The target is a thioredoxin domain-containing protein 17-like from Aculeata.

Target sequence: MVPSMERRYVQGYEKFLEVTNLGSIQEHPDYVLFTGTKLPDTGKSWCSDCVEAEPFIEAGFADAPQDTVLLIVEVGDRAFWKDPNCPFRTDRCTRLKVLPTLVKWRTEKRLEGSILLHNWCL

Starting binder: NKKLKLAMDYLKAIDFFEDAMSPETKKAMKQIKELLIEAYKKGIKDIKYKVEKDKDGNNYLVTLKINGKEETFKIPKKLIGMVLRLIEAFKGLN

Structure prediction before any mutation:
């Protein structure tokens, strides 16, 4: 199996800002996935839609060059996300409405919620 | 129209992922999308396809037949579901 693209993981808004606001172009992601934080007990996100979307997203990147970078951002626990003042919702660069949200970073292209839940298997 | 929305969702998803595909796959995806969109615009109902494994086992050969004209595309194994779902969505439109 040829190694797939690079996946980087950060937790929380502050770490997200650090990774995306650093001046080094080679450290910037090509894509960002915003997802619910994984629960310690299960190792799975509290966000069931986020869990359900994982195979769809994996399939979508299946042909990605090895130098492609996906930043996976665990936004926080459910209470943090549901707060209307959640910084991921209010930040002009993210303006999230739903989880999961997949963004081609520094573009207007994104896939949100139900689009990521389509079944690609026949 | 629910069928049209589904087809548009698949188009949007494929457009999103195209920049993360090899040049050859990106070209094939663009050609498939163009053929299906053109067929829809012209009201063409006769859309057929077949799928065959390539010799190396890592790819499928998808032959798309629209109004009697055939074209064959090489699609990586892991992306076949994406392609076939798109074709099936368009077959149901007209």
């Amino acid at each position: 199996m040829v190694p797939s693209m690079e996946r980087r993981y950060v937790q929380g808004y502050e770490k997200f800002l650090e990774v995306t606001n650093l001046g080094s172009i080679q450290e910037h992601p090509d894509y960002v996935l915003f997802t619910g934080t994984k629960l310690p007990d299960t190792g799975k996100s509290w966000c069931s839609d986020c869990v359900e979307a994982e195979p769809f997203i994996e399939a979508g990147f299946a042909d990605a060059p090895q130098d492609t970078v996906l930043l996976i951002v665990e936004v926080g626990d459910r209470a943090f996300w549901k707060d209307p003042n959640c910084p991921f919702r209010t930040d002009r660069c993210t303006r999230l409405k739903v989880l999961p949200t997949l963004v081609k970073w520094r573009t207007e292209k994104r896939l949100e919620g139900s689009i990521l839940l389509h079944n690609w298997c026949l | 129209n629910k069928k049209l929305k589904l087809a548009m969702d698949y188009l949007k998803a494929i457009d999103f992922f195209e920049d993360a595909m090899s040049p050859e796959t990106k070209k094939a995806m663009k050609q498939i999308k163009e053929l299906l969109i053109e067929a829809y615009k012209k009201g063409i109902k006769d859309i057929k396809y077949k799928v065959e494994k390539d010799k190396d086992g890592n790819n499928y050969l998808v032959t798309l037949k629209i109004n009697g004209k055939e074209e064959t595309f090489k699609i990586p194994k892991k992306l076949i579901g994406m392609v076939l779902r798109l074709i099936e969505a368009f077959k149901g439109l007209n």

All structures and binding effects here are computed predictions, not measurements.

With the starting binder as the reference, what does F17→M in its first helix do? Predicted affinity falls. F17 lies against the target's F56, G60, F61, L102 and L111, and methionine misses both leucines. Binder D9 also loses target H118, and binder D19 its salt bridge to K109. The ring probably fills this hydrophobic patch better than a slim chain.

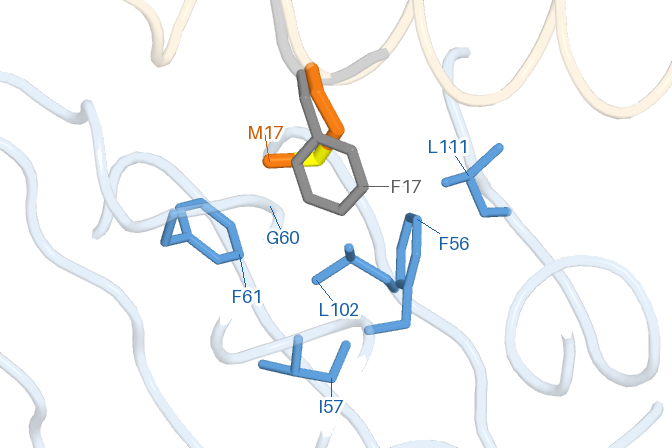
F17→M beside target F56, G60, F61, L102 and L111, with the old side chain gray, the new one orange and target residues blue. Only one of the repeated predictions is pictured each time, with dashes for its possible hydrogen bonds; some don't hold up in repeat predictions, and the text doesn't count them.

What about F17→T at the same position? Predicted affinity falls sharply, and the binder can no longer be placed reliably. Small, polar threonine is presumably a poor cover for so broad a nonpolar surface.

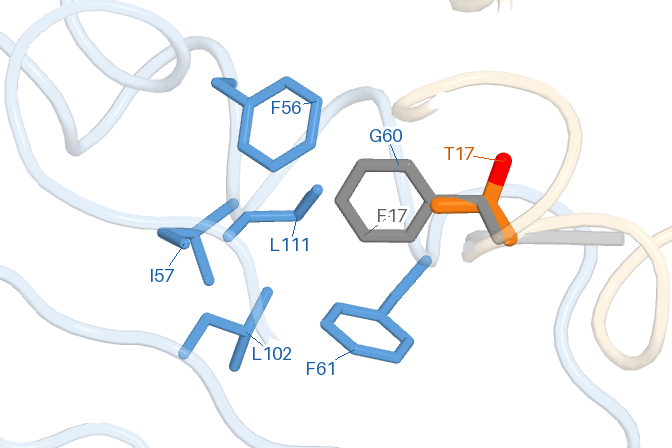
F17→T with target F56, G60, F61, L102 and L111.

How does F17→I + L79→Q + M82→S, spanning the first and third helices, fare? It is predicted to weaken binding greatly, again leaving no trustworthy binding mode. In the reference, L79 touches target D63 and M82 touches W120. Losing F17's ring is a likely cause, but the two polar replacements may share the blame.

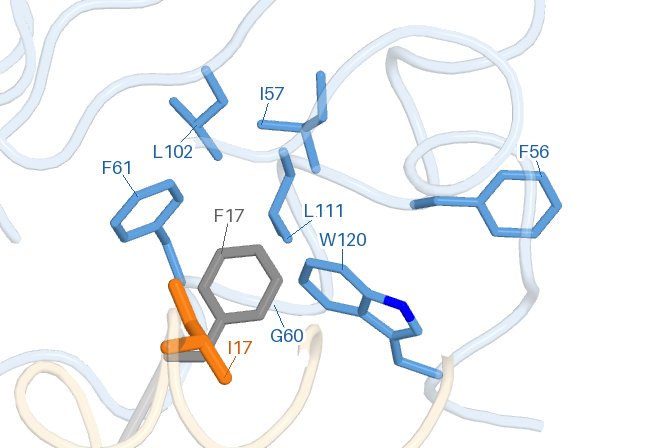
F17→I with target F56, G60, F61, L102, L111 and W120.

Does D15→E in the first helix matter? Predicted affinity stays about level, and the reference stands. D15 only grazes target K109, and the longer glutamate finds no lasting partner, so little seems to be at stake.

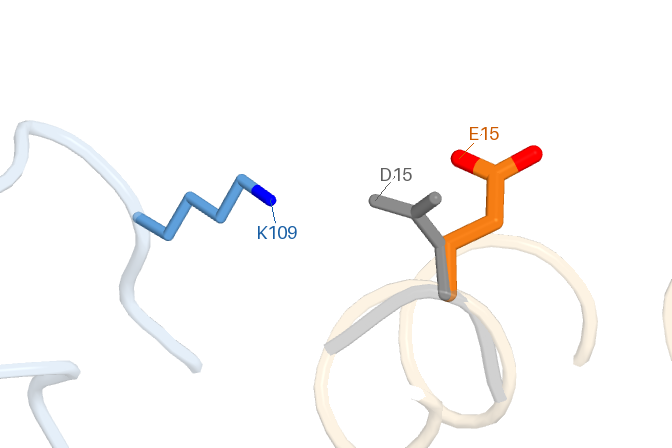
D15→E with target K109.

What follows from K12→Q + K78→Q + R85→N, in the first and third helices? Predicted affinity rises, and this mutant becomes the reference. Q12 keeps target L111 and gives up I115, but gains a hydrogen bond to the R110 backbone. Q78 rests on target A62, as lysine did. N85 retains W120 and the hydrogen bond to the N119 backbone, losing the one to C121. The new bond or the removal of three positive charges may help, though no change is isolated.

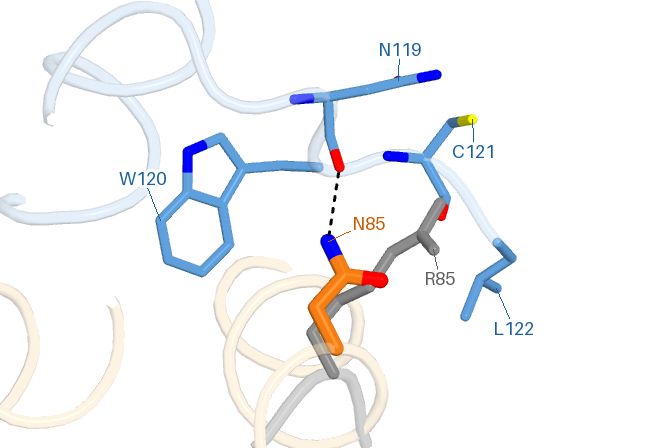
R85→N with target N119, W120, C121 and L122.

How does D15→E + D19→T + L84→V, in the first helix, the loop after it and the third helix, compare? Predicted affinity decreases. D19 forms salt bridges with target K104 and K109, whereas neutral threonine hydrogen-bonds to Y31 and K104. The shorter V84 loses target L122, and binder F17 loses F56. E15 again has no partner and made little difference alone, which points to the other two changes.

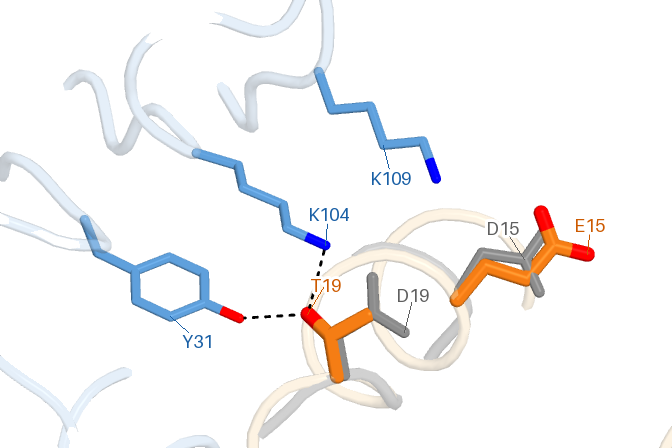
D19→T and D15→E with target Y31, K104 and K109.

What is the effect of D19→S with P76→F, in the binder's third strand? The pair is predicted to weaken binding. Serine keeps just a hydrogen bond to target K104. F76 lies against target A62 and D63, where proline merely brushed D63, and binder A20 adds packing on A64. These gains apparently cannot replace the salt bridges.

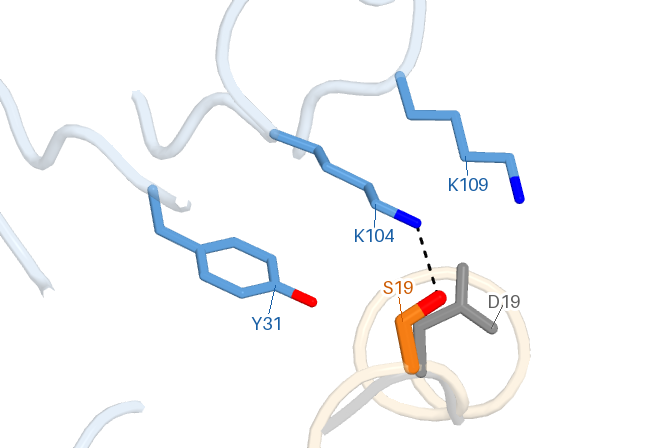
D19→S with target Y31, K104 and K109.

Where does Q12→E + Q78→K + N85→R, which charges all three positions, lead? Predicted affinity falls. E12 keeps target L111 but loses the R110 backbone bond, and K78 stays on A62. R85 touches W120 and L122 without the N119 bond, while binder D9 leaves target I115. The lost hydrogen bonds are plausible causes; unlike glutamine, glutamate cannot donate one from its side chain.

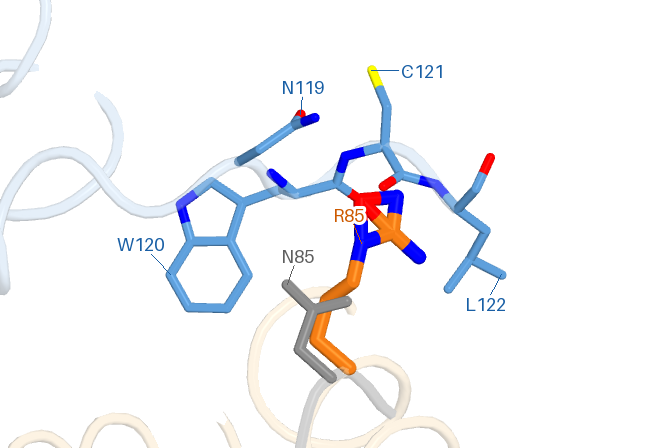
N85→R with target N119, W120, C121 and L122.

What happens with A20→T + P76→S + Q78→L, in the loop, third strand and third helix? Predicted affinity decreases. T20 preserves alanine's contacts with target Y31, F61 and A64 and adds a hydrogen bond to the G60 backbone. S76 bonds to D63, and L78 stays on A62. However, binder S22 loses a hydrogen bond to target D63, and D19 its packing on K104. The bulkier threonine may displace the loop.

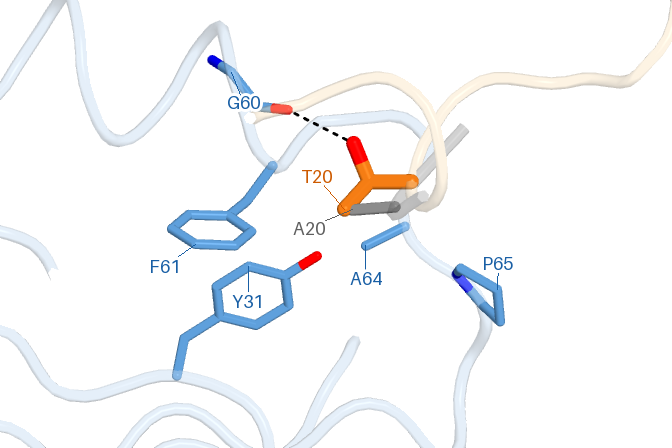
A20→T with target Y31, G60, F61, A64 and P65.

And how does Q12→M + Q78→K turn out? It is predicted to weaken binding. Methionine keeps target L111 but drops the R110 backbone bond, K78 still meets A62, and binder D9 loses I115. This suggests that Q12's amide is useful, although both mutants replacing it also carry K78.

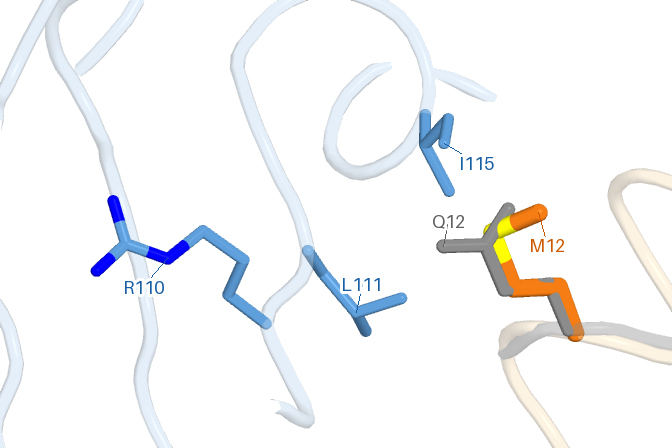
Q12→M with target R110, L111 and I115.

What does D15→A + M82→K, in the first and third helices, do? Predicted affinity falls steeply. A15 gives up only a glancing contact with target K109. M82 sits against target F56 and W120, while lysine keeps W120 alone. Binder Q12 also loses its R110 bond, and F17 loses F56. A charge beside these aromatic rings is the likelier problem.

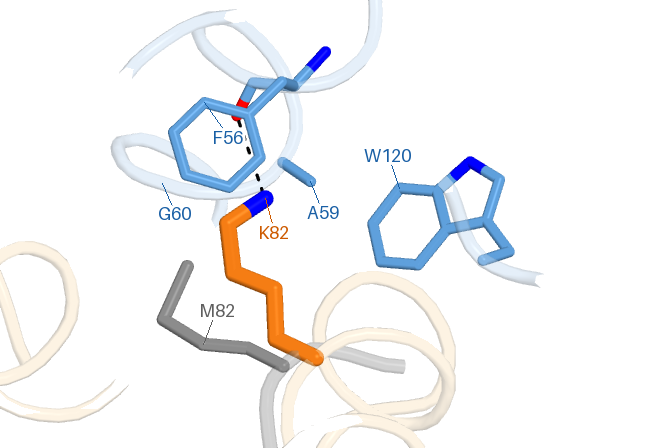
M82→K with target F56, A59, G60 and W120.

How does the amide pair D19→N + N85→Q perform? Predicted affinity decreases greatly. N19 loses both salt bridges and scarcely reaches target Y31 and K104. Q85 preserves the contacts with target N119 and W120 and adds L122. The missing charge is the main suspect, though every D19 replacement comes with other changes.

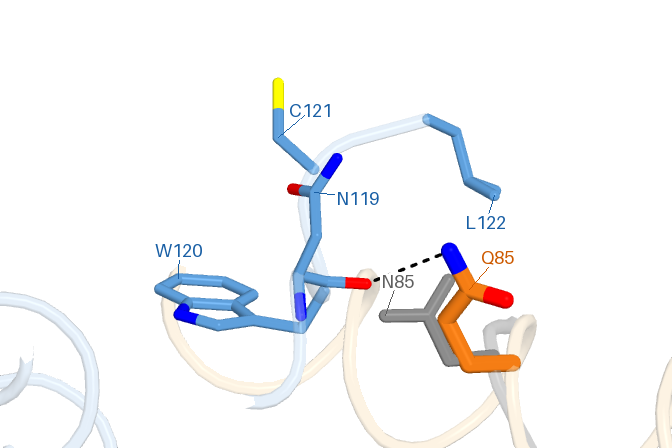
N85→Q with target N119, W120, C121 and L122.

What comes of F16→L in the first helix? Predicted affinity is essentially unchanged, so the reference stays. F16 covers target Y31, L102, V103, K104, K109, R110 and L111. Leucine loses V103 and R110, but its backbone hydrogen-bonds to Y31, while binder A13 and D15 settle against L111 and K109, respectively. A smaller hydrophobic group seems sufficient here.

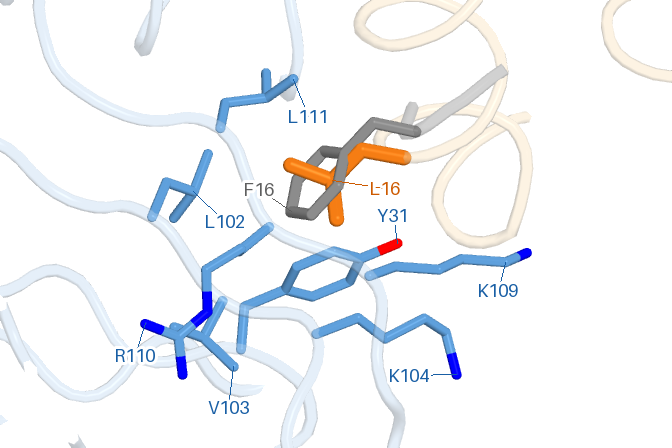
F16→L with target Y31, L102, V103, K104, K109, R110 and L111.

How does A13→I, in the same helix, affect the design? Predicted affinity increases, making this the new reference. Alanine only skims target F56, L111, I115 and W120. Isoleucine presses against L111, I115 and H118, and binder Q12 now reaches I115 too. The larger nonpolar side chain probably fills space that alanine leaves empty.

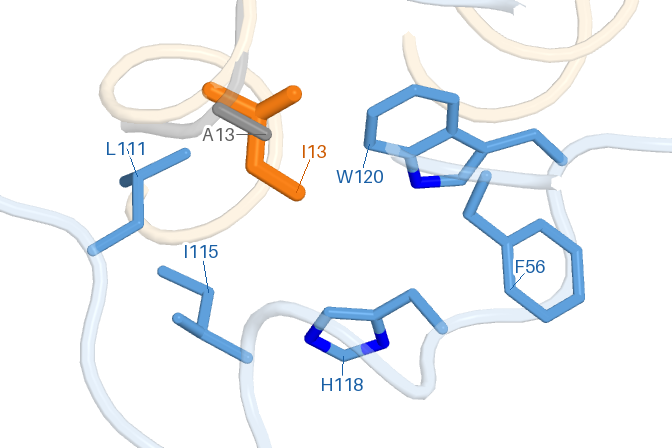
A13→I with target F56, L111, I115, H118 and W120.

Does N59→Y in the binder's second strand make a difference? Predicted affinity holds about steady, and the change is not kept. Neither residue makes lasting contact with the target, so the ring presumably has nothing to engage.

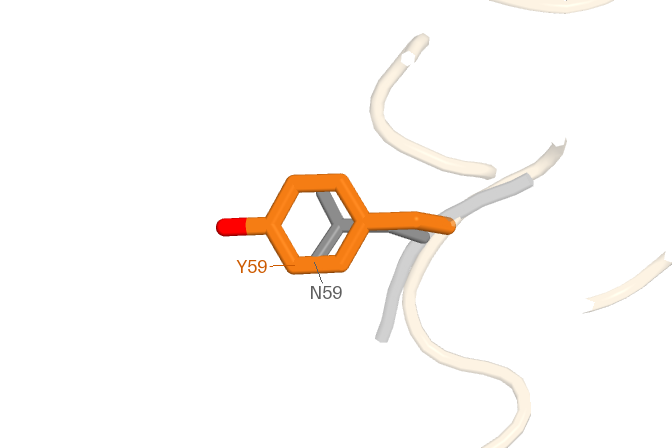
N59→Y, with no target residue near enough to draw.

What about E24→K + L36→A in the second helix? The pair is predicted to strengthen binding and becomes the reference. Neither position has a stable target contact before or after, and binder I13 even loses target L111. The contacts do not explain this gain.

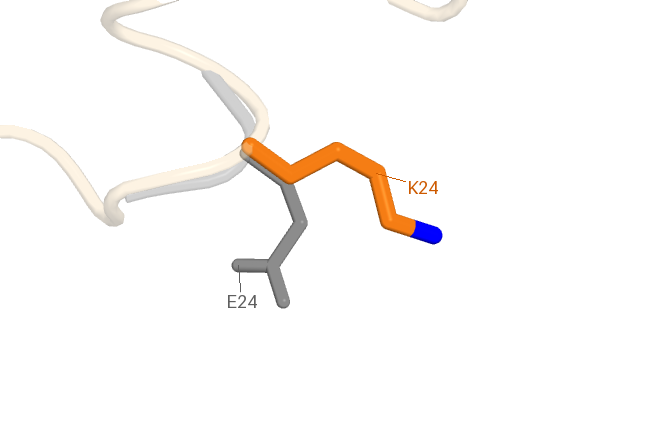
E24→K, with no target residue within drawing range.

What results from D9→M + F16→Y + M82→L, across the first and third helices? Predicted affinity falls sharply. M9 adds target H118 to I115. Y16 keeps most of the ring's packing and hydrogen-bonds to the backbones of target L102, V103 and K104. L82 stays on W120 and adds a backbone hydrogen bond. Binder I13 and F17 gain W120, and binder Y60 gains L122. Yet binder Q12 loses its R110 bond, I13 loses H118, and D15 loses the salt bridge it makes with K109 in the reference. Burying a hydroxyl may be costly, but the three changes cannot be separated.

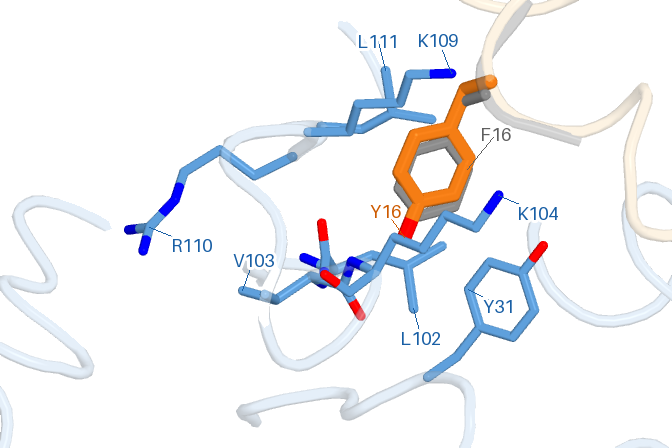
F16→Y with target Y31, L102, V103, K104, K109, R110 and L111.

The best design carries K12→Q + A13→I + E24→K + L36→A + K78→Q + R85→N. Its predicted affinity is far above the starting binder's, and its interface is modelled with confidence.

Final binder: NKKLKLAMDYLQIIDFFEDAMSPKTKKAMKQIKELAIEAYKKGIKDIKYKVEKDKDGNNYLVTLKINGKEETFKIPKQLIGMVLNLIEAFKGLN

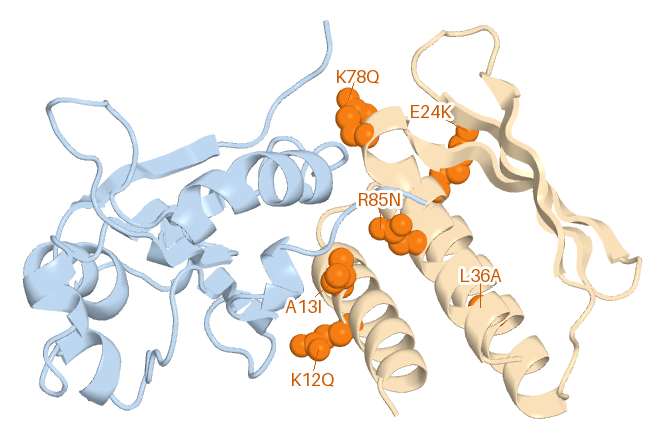
The final complex, with the target pale blue, the binder pale orange and side chains that differ from the start as orange spheres.

The predictions favor a hydrophobic face on the binder's first helix: phenylalanine at 17 against target G60, F61, L102 and L111, phenylalanine or leucine at 16 near Y31 and L102, and isoleucine at 13 against I115 and H118. Beside it, they favor aspartate at 19 for the target's K104 and K109, and glutamine at 12 for the R110 backbone.

With less certainty, since the changes come in groups, they favor alanine at 20, with binder S22 and T25 hydrogen-bonding to target D63. The same caution applies to methionine at 82 on W120, leucine at 84 on L122, and neutral amides at 78 and 85, near A62 and N119.

The changes to avoid are replacing the ring at 17, neutralizing 19 and probably putting a charge at 82. Extra contacts elsewhere do not assure higher predicted affinity when these interactions are disturbed.